Designing a nanobody against 7,8-dihydroneopterin aldolase

The target, 7,8-dihydroneopterin aldolase from Brassicaceae: MKSSLETTAPATVEPRVLGTESSEKNSSMTGDKLRLKGLKFYGHHGAIPEEKTLGQMFLVDIDAWMSLREAGESDNLADTISYVDIFSIAKEIVEGSPKNLLEAVAEQIASRTLETFHQITAVRVKVSKPNVALIKTTIDYLGVEIVRQRKH

The starting nanobody, numbered sequentially along the chain: QVQLQESGGGLVQPGGSLRLSCAASGDGFYINPMGWYRQAPGHQRELVAVKSYLVFTYYTESVKGRFTISRDNARKMVYLQMNSLKPEDTAVYYCNARVTLDSDPSGRPYRYWGQGTQVTVSS

This is the structural model for those sequences.
């Protein structure tokens, strides 16, 4: 999350509380998180027939908001949610049944993660494909990024 | 209230097998992970195995290849299949669960223990 640049007009010279935008009304996405960055899976998602036939490598990043304090204090495997489980969800979806849209892939990963792990309060899922053959120009990645929060 | 009840302990000869079961009773909670600890007389309680909600498993080195943990999420059960038992496996085995209550929107985990089941491996 990129915070807006805080440019204080001259009328505000008093010290201000620094270092947090936690007053934002997005409490589900504050605090500790698990981060899985740079997951790579071969999949056949895409609306173009060549994408479904030939497949390609998809890049997936997942942030999962949840408390890490207990595990950090105990160093005990029984005190954490295994990121291997989150990895297995992403793998199953990206390597599984083809979807037409990256949005659908990302949605499935996010919703399945929240449904499976009640201790996760929010997820951010980024799904990218590194090169789109039908675009005649070179790009680093084409992708989507979604955020889903547990309803209260 | 969440309650954990172990069963399946007993007396067995070296090389034998036992299957421990642990049932979590009650409603309105979510469990992840579940696991087994054991405590022999004069020793500290030690982690034996952990099973995550989906695929992750862990085994302490002394039981790898002999013990298998599994769980049935719908029935809130965890099992420990213990094969090739040795005298040093003799201990009270405790079921353990890390629990989140549905009534607590913060997702704070609580740790629950069973009462224990005795496993004795003796010739």
């Amino acid at each position: 999350m990129k915070s807006s640049l805080e440019t204080t007009a001259p009328a505000t010279v008093e010290p201000r509380v620094l270092g947090t935008e936690s007053s934002e009304k997005n409490s589900s996405m504050t605090g500790d998180k698990l981060r899985l960055k740079g997951l790579k899976f071969y999949g056949h998602h895409g609306a173009i027939p060549e994408e479904k036939t030939l497949g390609q490598m998809f890049l997936v990043d997942i942030d999962a908001w949840m408390s890490l304090r207990e595990a950090g204090e105990s160093d005990n495997l029984a005190d954490t949610i295994s990121y291997v489980d989150i990895f297995s969800i992403a793998k199953e979806i990206v390597e599984g049944s083809p979807k037409n849209l990256l949005e659908a892939v990302a949605e499935q990963i996010a919703s399945r993660t929240l449904e499976t792990f009640h201790q996760i309060t929010a997820v951010r899922v980024k799904v990218s494909k590194p090169n789109v053959a039908l675009i005649k120009t070179t790009i680093d990645y084409l992708g989507v990024e979604i955020v889903r929060q547990r309803k209260h | 209230q969440v309650q954990l009840q172990e069963s399946g302990g007993g007396l067995v000869q070296p090389g034998g097998s036992l299957r421990l079961s642990c049932a979590a009773s009650g409603d309105g909670f979510y469990i992840n992970p579940m696991g087994w600890y054991r405590q022999a007389p004069g020793h500290q309680r030690e982690l034996v195995a952990v099973k995550s909600y989906l695929v992750f498993t862990y085994y302490t080195e002394s039981v790898k290849g002999r013990f298998t943990i599994s769980r049935d999420n719908a029935r809130k059960m965890v099992y420990l299949q213990m094969n090739s038992l040795k005298p040093e496996d003799t201990a009270v085995y405790y079921c353990n669960a890390r629990v989140t209550l549905d009534s607590d929107p913060s997702g704070r985990p609580y740790r629950y223990w069973g009462q224990g089941t005795q496993v004795t491996v003796s010739s």

Every structure and binding outcome here is computed, not measured.

1. How does Ser52Asp/Tyr53Trp bind compared with the starting nanobody, our first parent sequence? In CDR2, Ser52 and the backbone of Tyr53 hydrogen-bond to the target's Asp85, and Tyr53 rests against its Thr116. Predicted binding is far weaker, with no reliable pose. A negative charge beside Asp85 could be repulsive, though the tryptophan may share the blame.

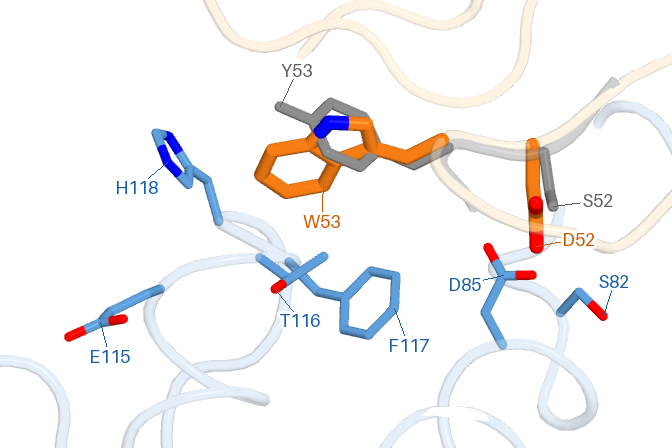
Ser52Asp/Tyr53Trp laid onto the parent's pose near target Asp85 and Thr116, with old side chains gray, new ones orange and target residues blue. The close-ups each come from a single predicted structure, whose polar contacts are dashed; the discussion ignores those that don't recur across predictions.

2. Is binding better after Tyr30Leu/Asn32Gly? In CDR1, Tyr30 lies along target residues Thr116 to Gln119 and hydrogen-bonds to the Thr116 backbone, while Asn32's backbone bonds to Gln119. No, it is predicted to be worse. Leu30 finds no stable contact, and Gly32 only grazes the target's Gln119. The smaller side chains probably leave this stretch poorly covered.

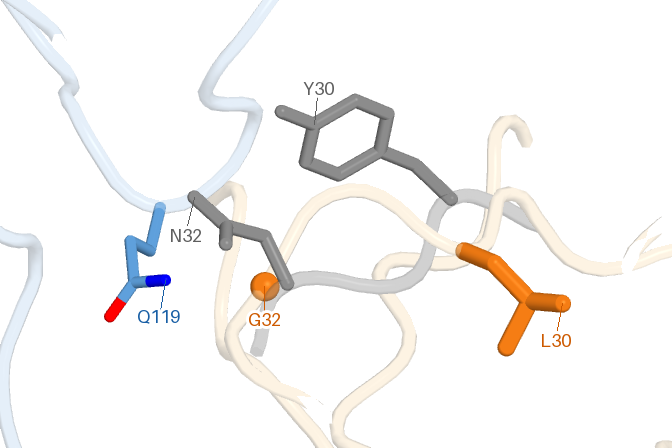
Tyr30Leu/Asn32Gly near target Gln119, with the parent laid onto the new pose.

3. True or false: would Ser52Leu boost affinity? It replaces the serine that hydrogen-bonds to the target's Asp85. False: predicted affinity falls sharply, and no convincing pose emerges. Leucine cannot make that bond and apparently gains nothing to compensate.

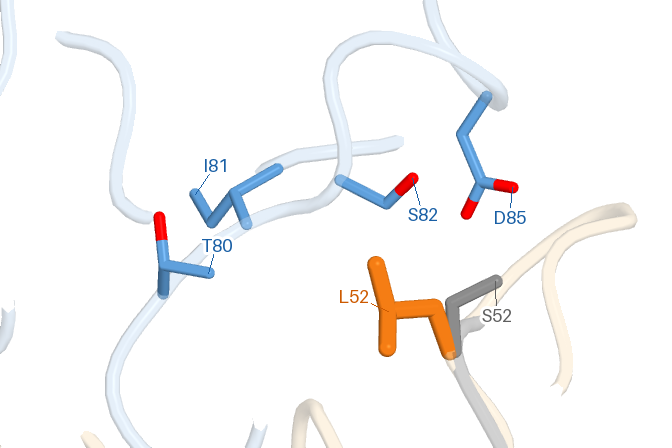
Ser52Leu laid onto the parent's pose beside target Thr80, Ile81, Ser82 and Asp85.

4. How does Tyr30Pro/Thr100Asn compare with the parent sequence? Tyr30 covers the target's Thr116 to Gln119, and Thr100 in CDR3 touches and hydrogen-bonds to its Gln119. The variant is predicted to bind more weakly. Pro30 makes no lasting contact, and Asn100 leans on the target's His118 instead. Neighbouring binder residues pick up contacts, but these seem not to replace what is lost.

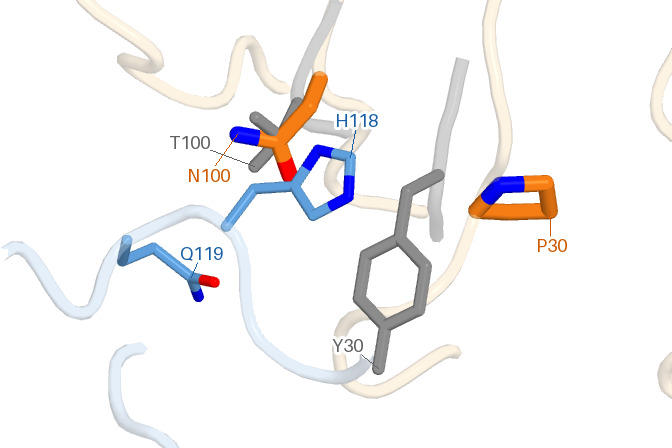
Tyr30Pro/Thr100Asn near target His118 and Gln119, with the parent laid onto the new pose.

5. Is binding better after Ser52Trp, which also removes the serine's bond to the target's Asp85? No, it is about the same in the model. Trp52 settles against target Leu77, Ile81 and Ser82 and hydrogen-bonds to the Thr80 backbone. These contacts plausibly offset the lost bond, so size alone cannot explain leucine's result. The parent sequence keeps Ser52.

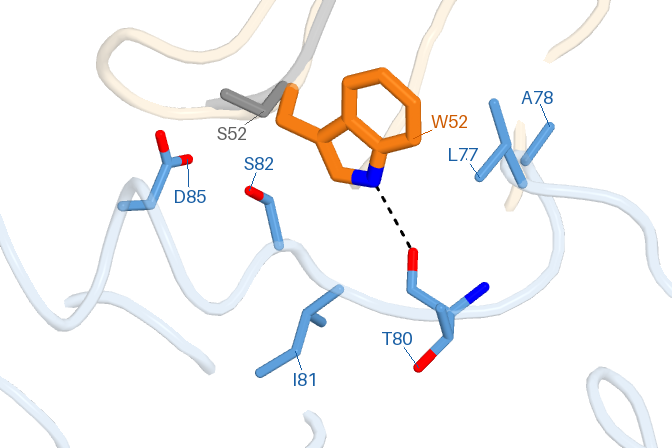
Ser52Trp among target Leu77, Thr80, Ile81, Ser82 and Asp85, with the parent laid onto the new pose.

6. True or false: would Phe56Tyr/Thr100Ala raise affinity? Phe56 in CDR2 sits against target Leu77, Ser82 and Val84, its backbone bonded to Asp85, while Thr100 bonds to the target's Gln119. False: computed affinity drops. Tyr56 loses only the Leu77 contact, and Ala100 touches target His118 and Gln119 without a hydrogen bond. Either the lost hydrophobic contact or the missing threonine hydroxyl could be responsible.

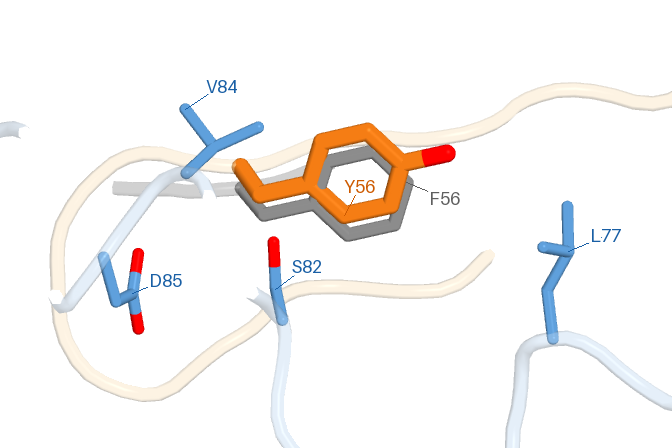
Phe56Tyr beside target Leu77, Ser82, Val84 and Asp85.

7. How does the Tyr53His/Val55Asn variant fare? Both CDR2 residues bond to the target's Asp85 through their backbones; Tyr53 also touches its Thr116, and Val55 its Val84 and Ser88. Modelled binding is weaker, and the pose shifts. His53 stays on Thr116 but loses the Asp85 bond. Asn55 keeps its backbone bond and adds one to Ser88, yet leaves Val84, a hydrophobic neighbour that probably suits valine better.

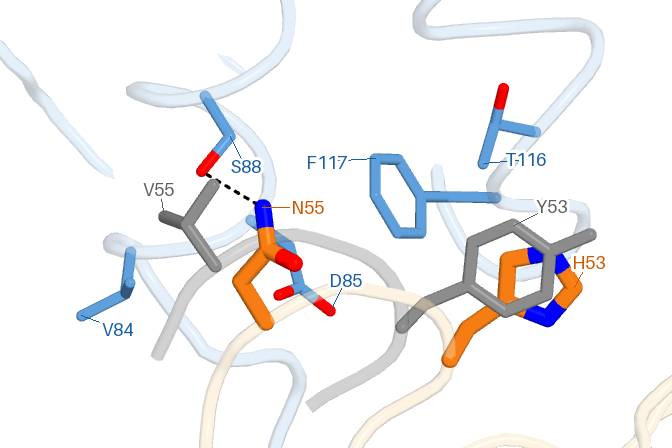
Tyr53His/Val55Asn near target Val84, Asp85, Ser88 and Thr116.

8. Is binding better after Tyr53Asn/Gly107Tyr? Tyr53 contacts the target's Asp85 and Thr116, while Gly107 in CDR3 only brushes its Gln119. Yes, it is predicted to be better, and this candidate becomes the parent sequence. Asn53 hydrogen-bonds to the target's Thr116 backbone, and Tyr107 spreads over its His118, Thr121, Arg150 and His152. Either the new bond or the wider coverage could outweigh the contacts that binder Leu54 and Thr100 lose.

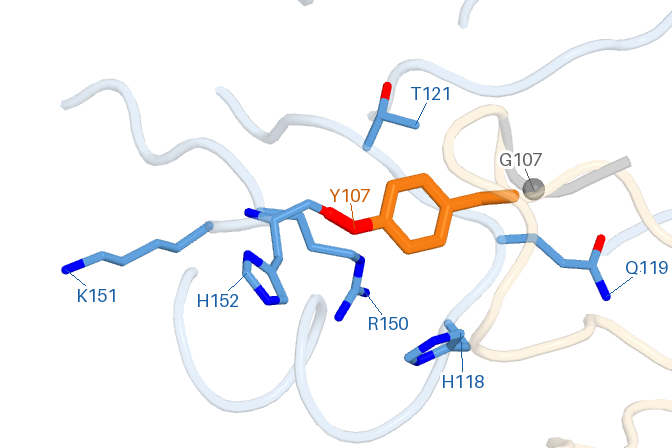
Gly107Tyr near target His118, Thr121, Arg150 and His152.

9. True or false: would Tyr30Phe/Arg98Val improve affinity? Tyr30 now bonds to the target's Thr116 backbone and touches its His118. Arg98 in CDR3 forms a salt bridge with target Glu70 and hydrogen-bonds to Gln119 and the Asp79 backbone. False: expected affinity goes down. Phe30 touches Thr116 and His118 but has no hydroxyl to bond with, and Val98 hardly reaches the target. Removing a long, positive side chain from an acidic patch is a likely cost.

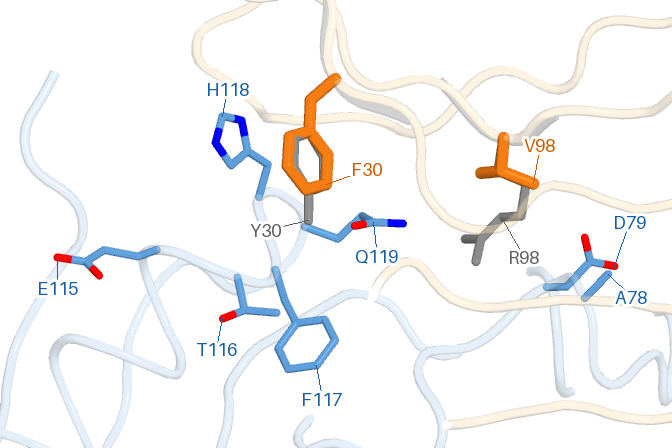
Tyr30Phe/Arg98Val near target Asp79, Thr116, His118 and Gln119.

10. How does Phe56Leu/Arg111Phe bind relative to the parent sequence? Phe56 covers target Leu77, Ser82 and Val84, and Arg111 in CDR3 forms a salt bridge with the target's Asp79. It is predicted to bind less tightly. Leu56 keeps Ser82 and the backbone bond to Asp85 but loses both hydrophobic partners. Phe111 lies against target Glu70 and Asp79 without balancing their charge, and binder Arg98 loses its bridge to Glu70. Both changes look like poorer chemical matches.

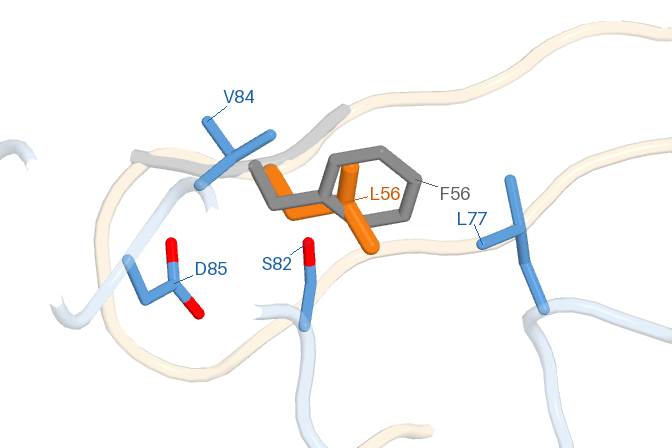
Phe56Leu beside target Leu77, Ser82, Val84 and Asp85.

11. Is binding better after Tyr107Gly, which removes the ring lying on target His118, Thr121, Arg150 and His152? Yes, the prediction improves, giving a new parent sequence. Gly107 merely skims the target's His118 and Gln119, while binder Thr100 regains contact with Gln119. The contacts don't readily explain the gain. This design differs from the start only by Tyr53Asn, so that change is favorable by itself.

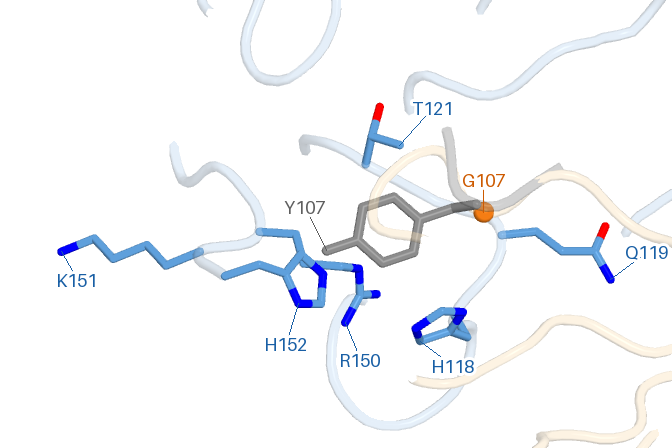
Tyr107Gly near target His118, Gln119, Thr121, Arg150 and His152.

12. True or false: would Tyr30Asn/Phe56Gln strengthen binding? Here Tyr30 touches only the target's His118, while Phe56 still covers its Leu77, Ser82 and Val84. False: modelled affinity declines. Asn30 stays on His118. Gln56 gains a hydrogen bond to Ser82 but gives up Leu77 and Val84, suggesting that a polar contact is a poor trade for hydrophobic ones here, though the change is not tested alone.

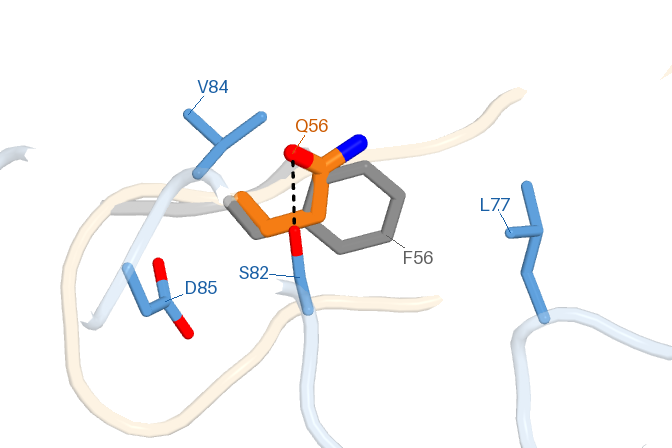
Phe56Gln beside target Leu77, Ser82, Val84 and Asp85.

13. How does Pro33Asn/Gly107Tyr compare with the parent sequence? Pro33 in CDR1 rests on the target's Ala78, and Gly107 scarcely meets its His118 and Gln119. The variant is predicted to bind more tightly and becomes the parent sequence. Asn33 hydrogen-bonds to the backbone of target Ala78 and Thr80. Tyr107 covers target His118, Gln119, Thr121, Arg150 and His152, bonding to the His152 backbone. Only Pro33Asn separates this design from the lower-ranked candidate 8, so asparagine helps when Tyr107 is present, probably through bonds that proline cannot make.

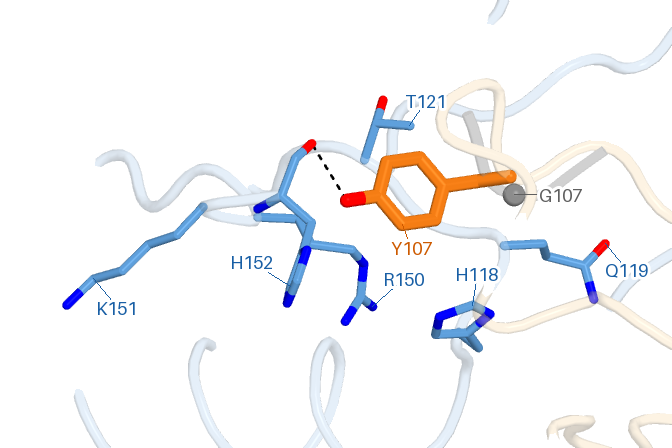
Gly107Tyr among target His118, Gln119, Thr121, Arg150 and His152.

14. Is binding better after Val55Gly? Val55 nestles against the target's Val84 and Asp85, with its backbone bonded to Asp85. No, it is predicted to be much worse, with no dependable pose. Glycine removes the hydrophobic side chain and may also loosen the loop that holds Asp85.

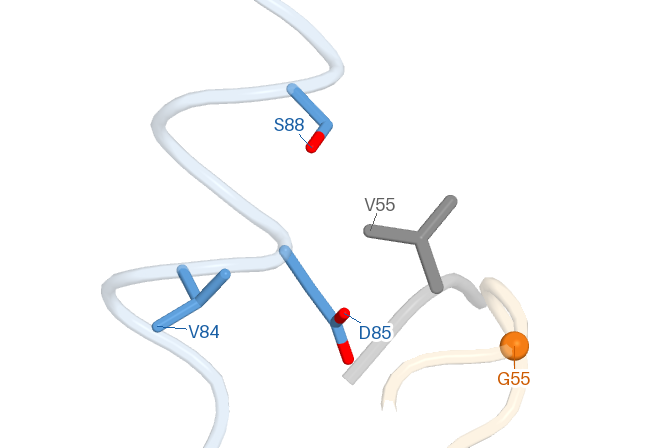
Val55Gly near target Val84, Asp85 and Ser88.

15. True or false: would Ser52Asn/Arg111Lys increase affinity? Ser52 bonds to the target's Asp85, and Arg111 now bridges to both its Glu70 and Asp79. False: predicted affinity falls steeply. Yet Asn52 and Lys111 keep those same interactions. Elsewhere, binder Asn33 loses its bond to target Thr80, and binder Thr100 and Tyr107 loosen their hold on target His118, but the contacts don't account for so large a drop.

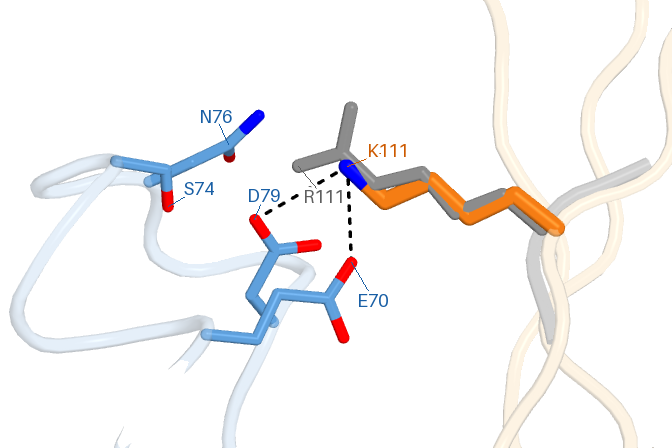
Arg111Lys near target Glu70 and Asp79.

16. How does Arg98Lys/Tyr107His bind compared with the parent sequence? Arg98 links target Glu70, Asp79 and Gln119, and Tyr107 spans the target patch from His118 to His152. Computed binding is weaker. Lys98 forms salt bridges with Glu70 and Asp79 but lacks arginine's hydrogen bonds, while the smaller His107 touches only target Thr121 and Arg150. Either loss could matter, and positive charge alone may not suffice at position 98.

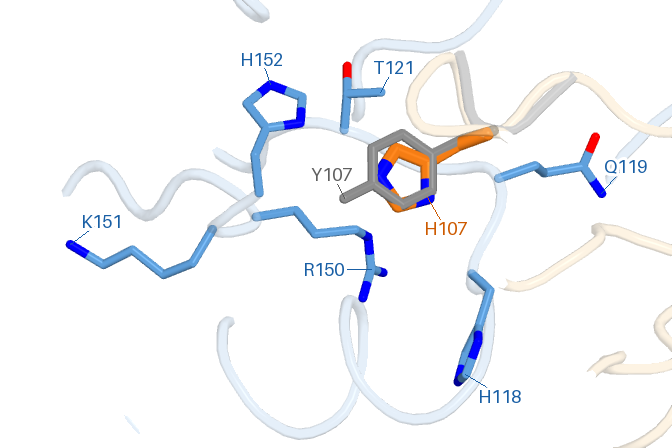
Tyr107His near target His118, Thr121, Arg150 and His152.

The best design is candidate 13, which carries Pro33Asn/Tyr53Asn/Gly107Tyr. It ranks far above the start in the predictions, with a confidently modelled interface.

Its sequence: QVQLQESGGGLVQPGGSLRLSCAASGDGFYINNMGWYRQAPGHQRELVAVKSNLVFTYYTESVKGRFTISRDNARKMVYLQMNSLKPEDTAVYYCNARVTLDSDPSYRPYRYWGQGTQVTVSS

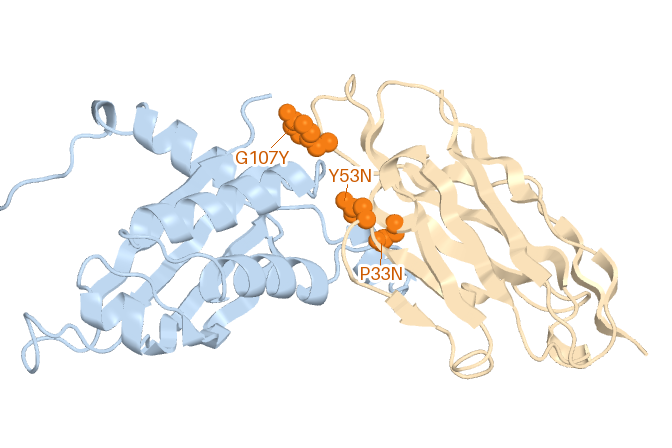
The final complex, with the target pale blue, the binder pale orange and side chains that differ from the start as orange spheres.

So what does this target want? Around its Asp85, the predictions favor a CDR2 that offers hydrogen bonds from Ser52 and the backbone of residues 55 and 56. They also favor hydrophobic side chains there: Val55 on the target's Val84, and Phe56 on its Leu77 and Val84. Leu54, never varied, adds contact with the target's Ile89 and Phe117.

The best-supported gains come from asparagines that bond to the target's backbone, Asn53 at Thr116 and Asn33 at Ala78 and Thr80. The target's acidic Glu70 and Asp79 appear best served by Arg98 and Arg111, and its His118 and Gln119 by Tyr30, Asn32 and Thr100, though these five were only ever changed in pairs. Tyr107 belongs to the best design, but glycine is preferred with Pro33 and untested with Asn33, so more contact is not automatically better.

The predictions argue most clearly against leucine at binder position 52 and glycine at 55, while tryptophan at 52 is merely tolerated. With less certainty, they discourage aspartate or asparagine at 52, polar or smaller replacements for Phe56, and giving up either arginine, even for lysine.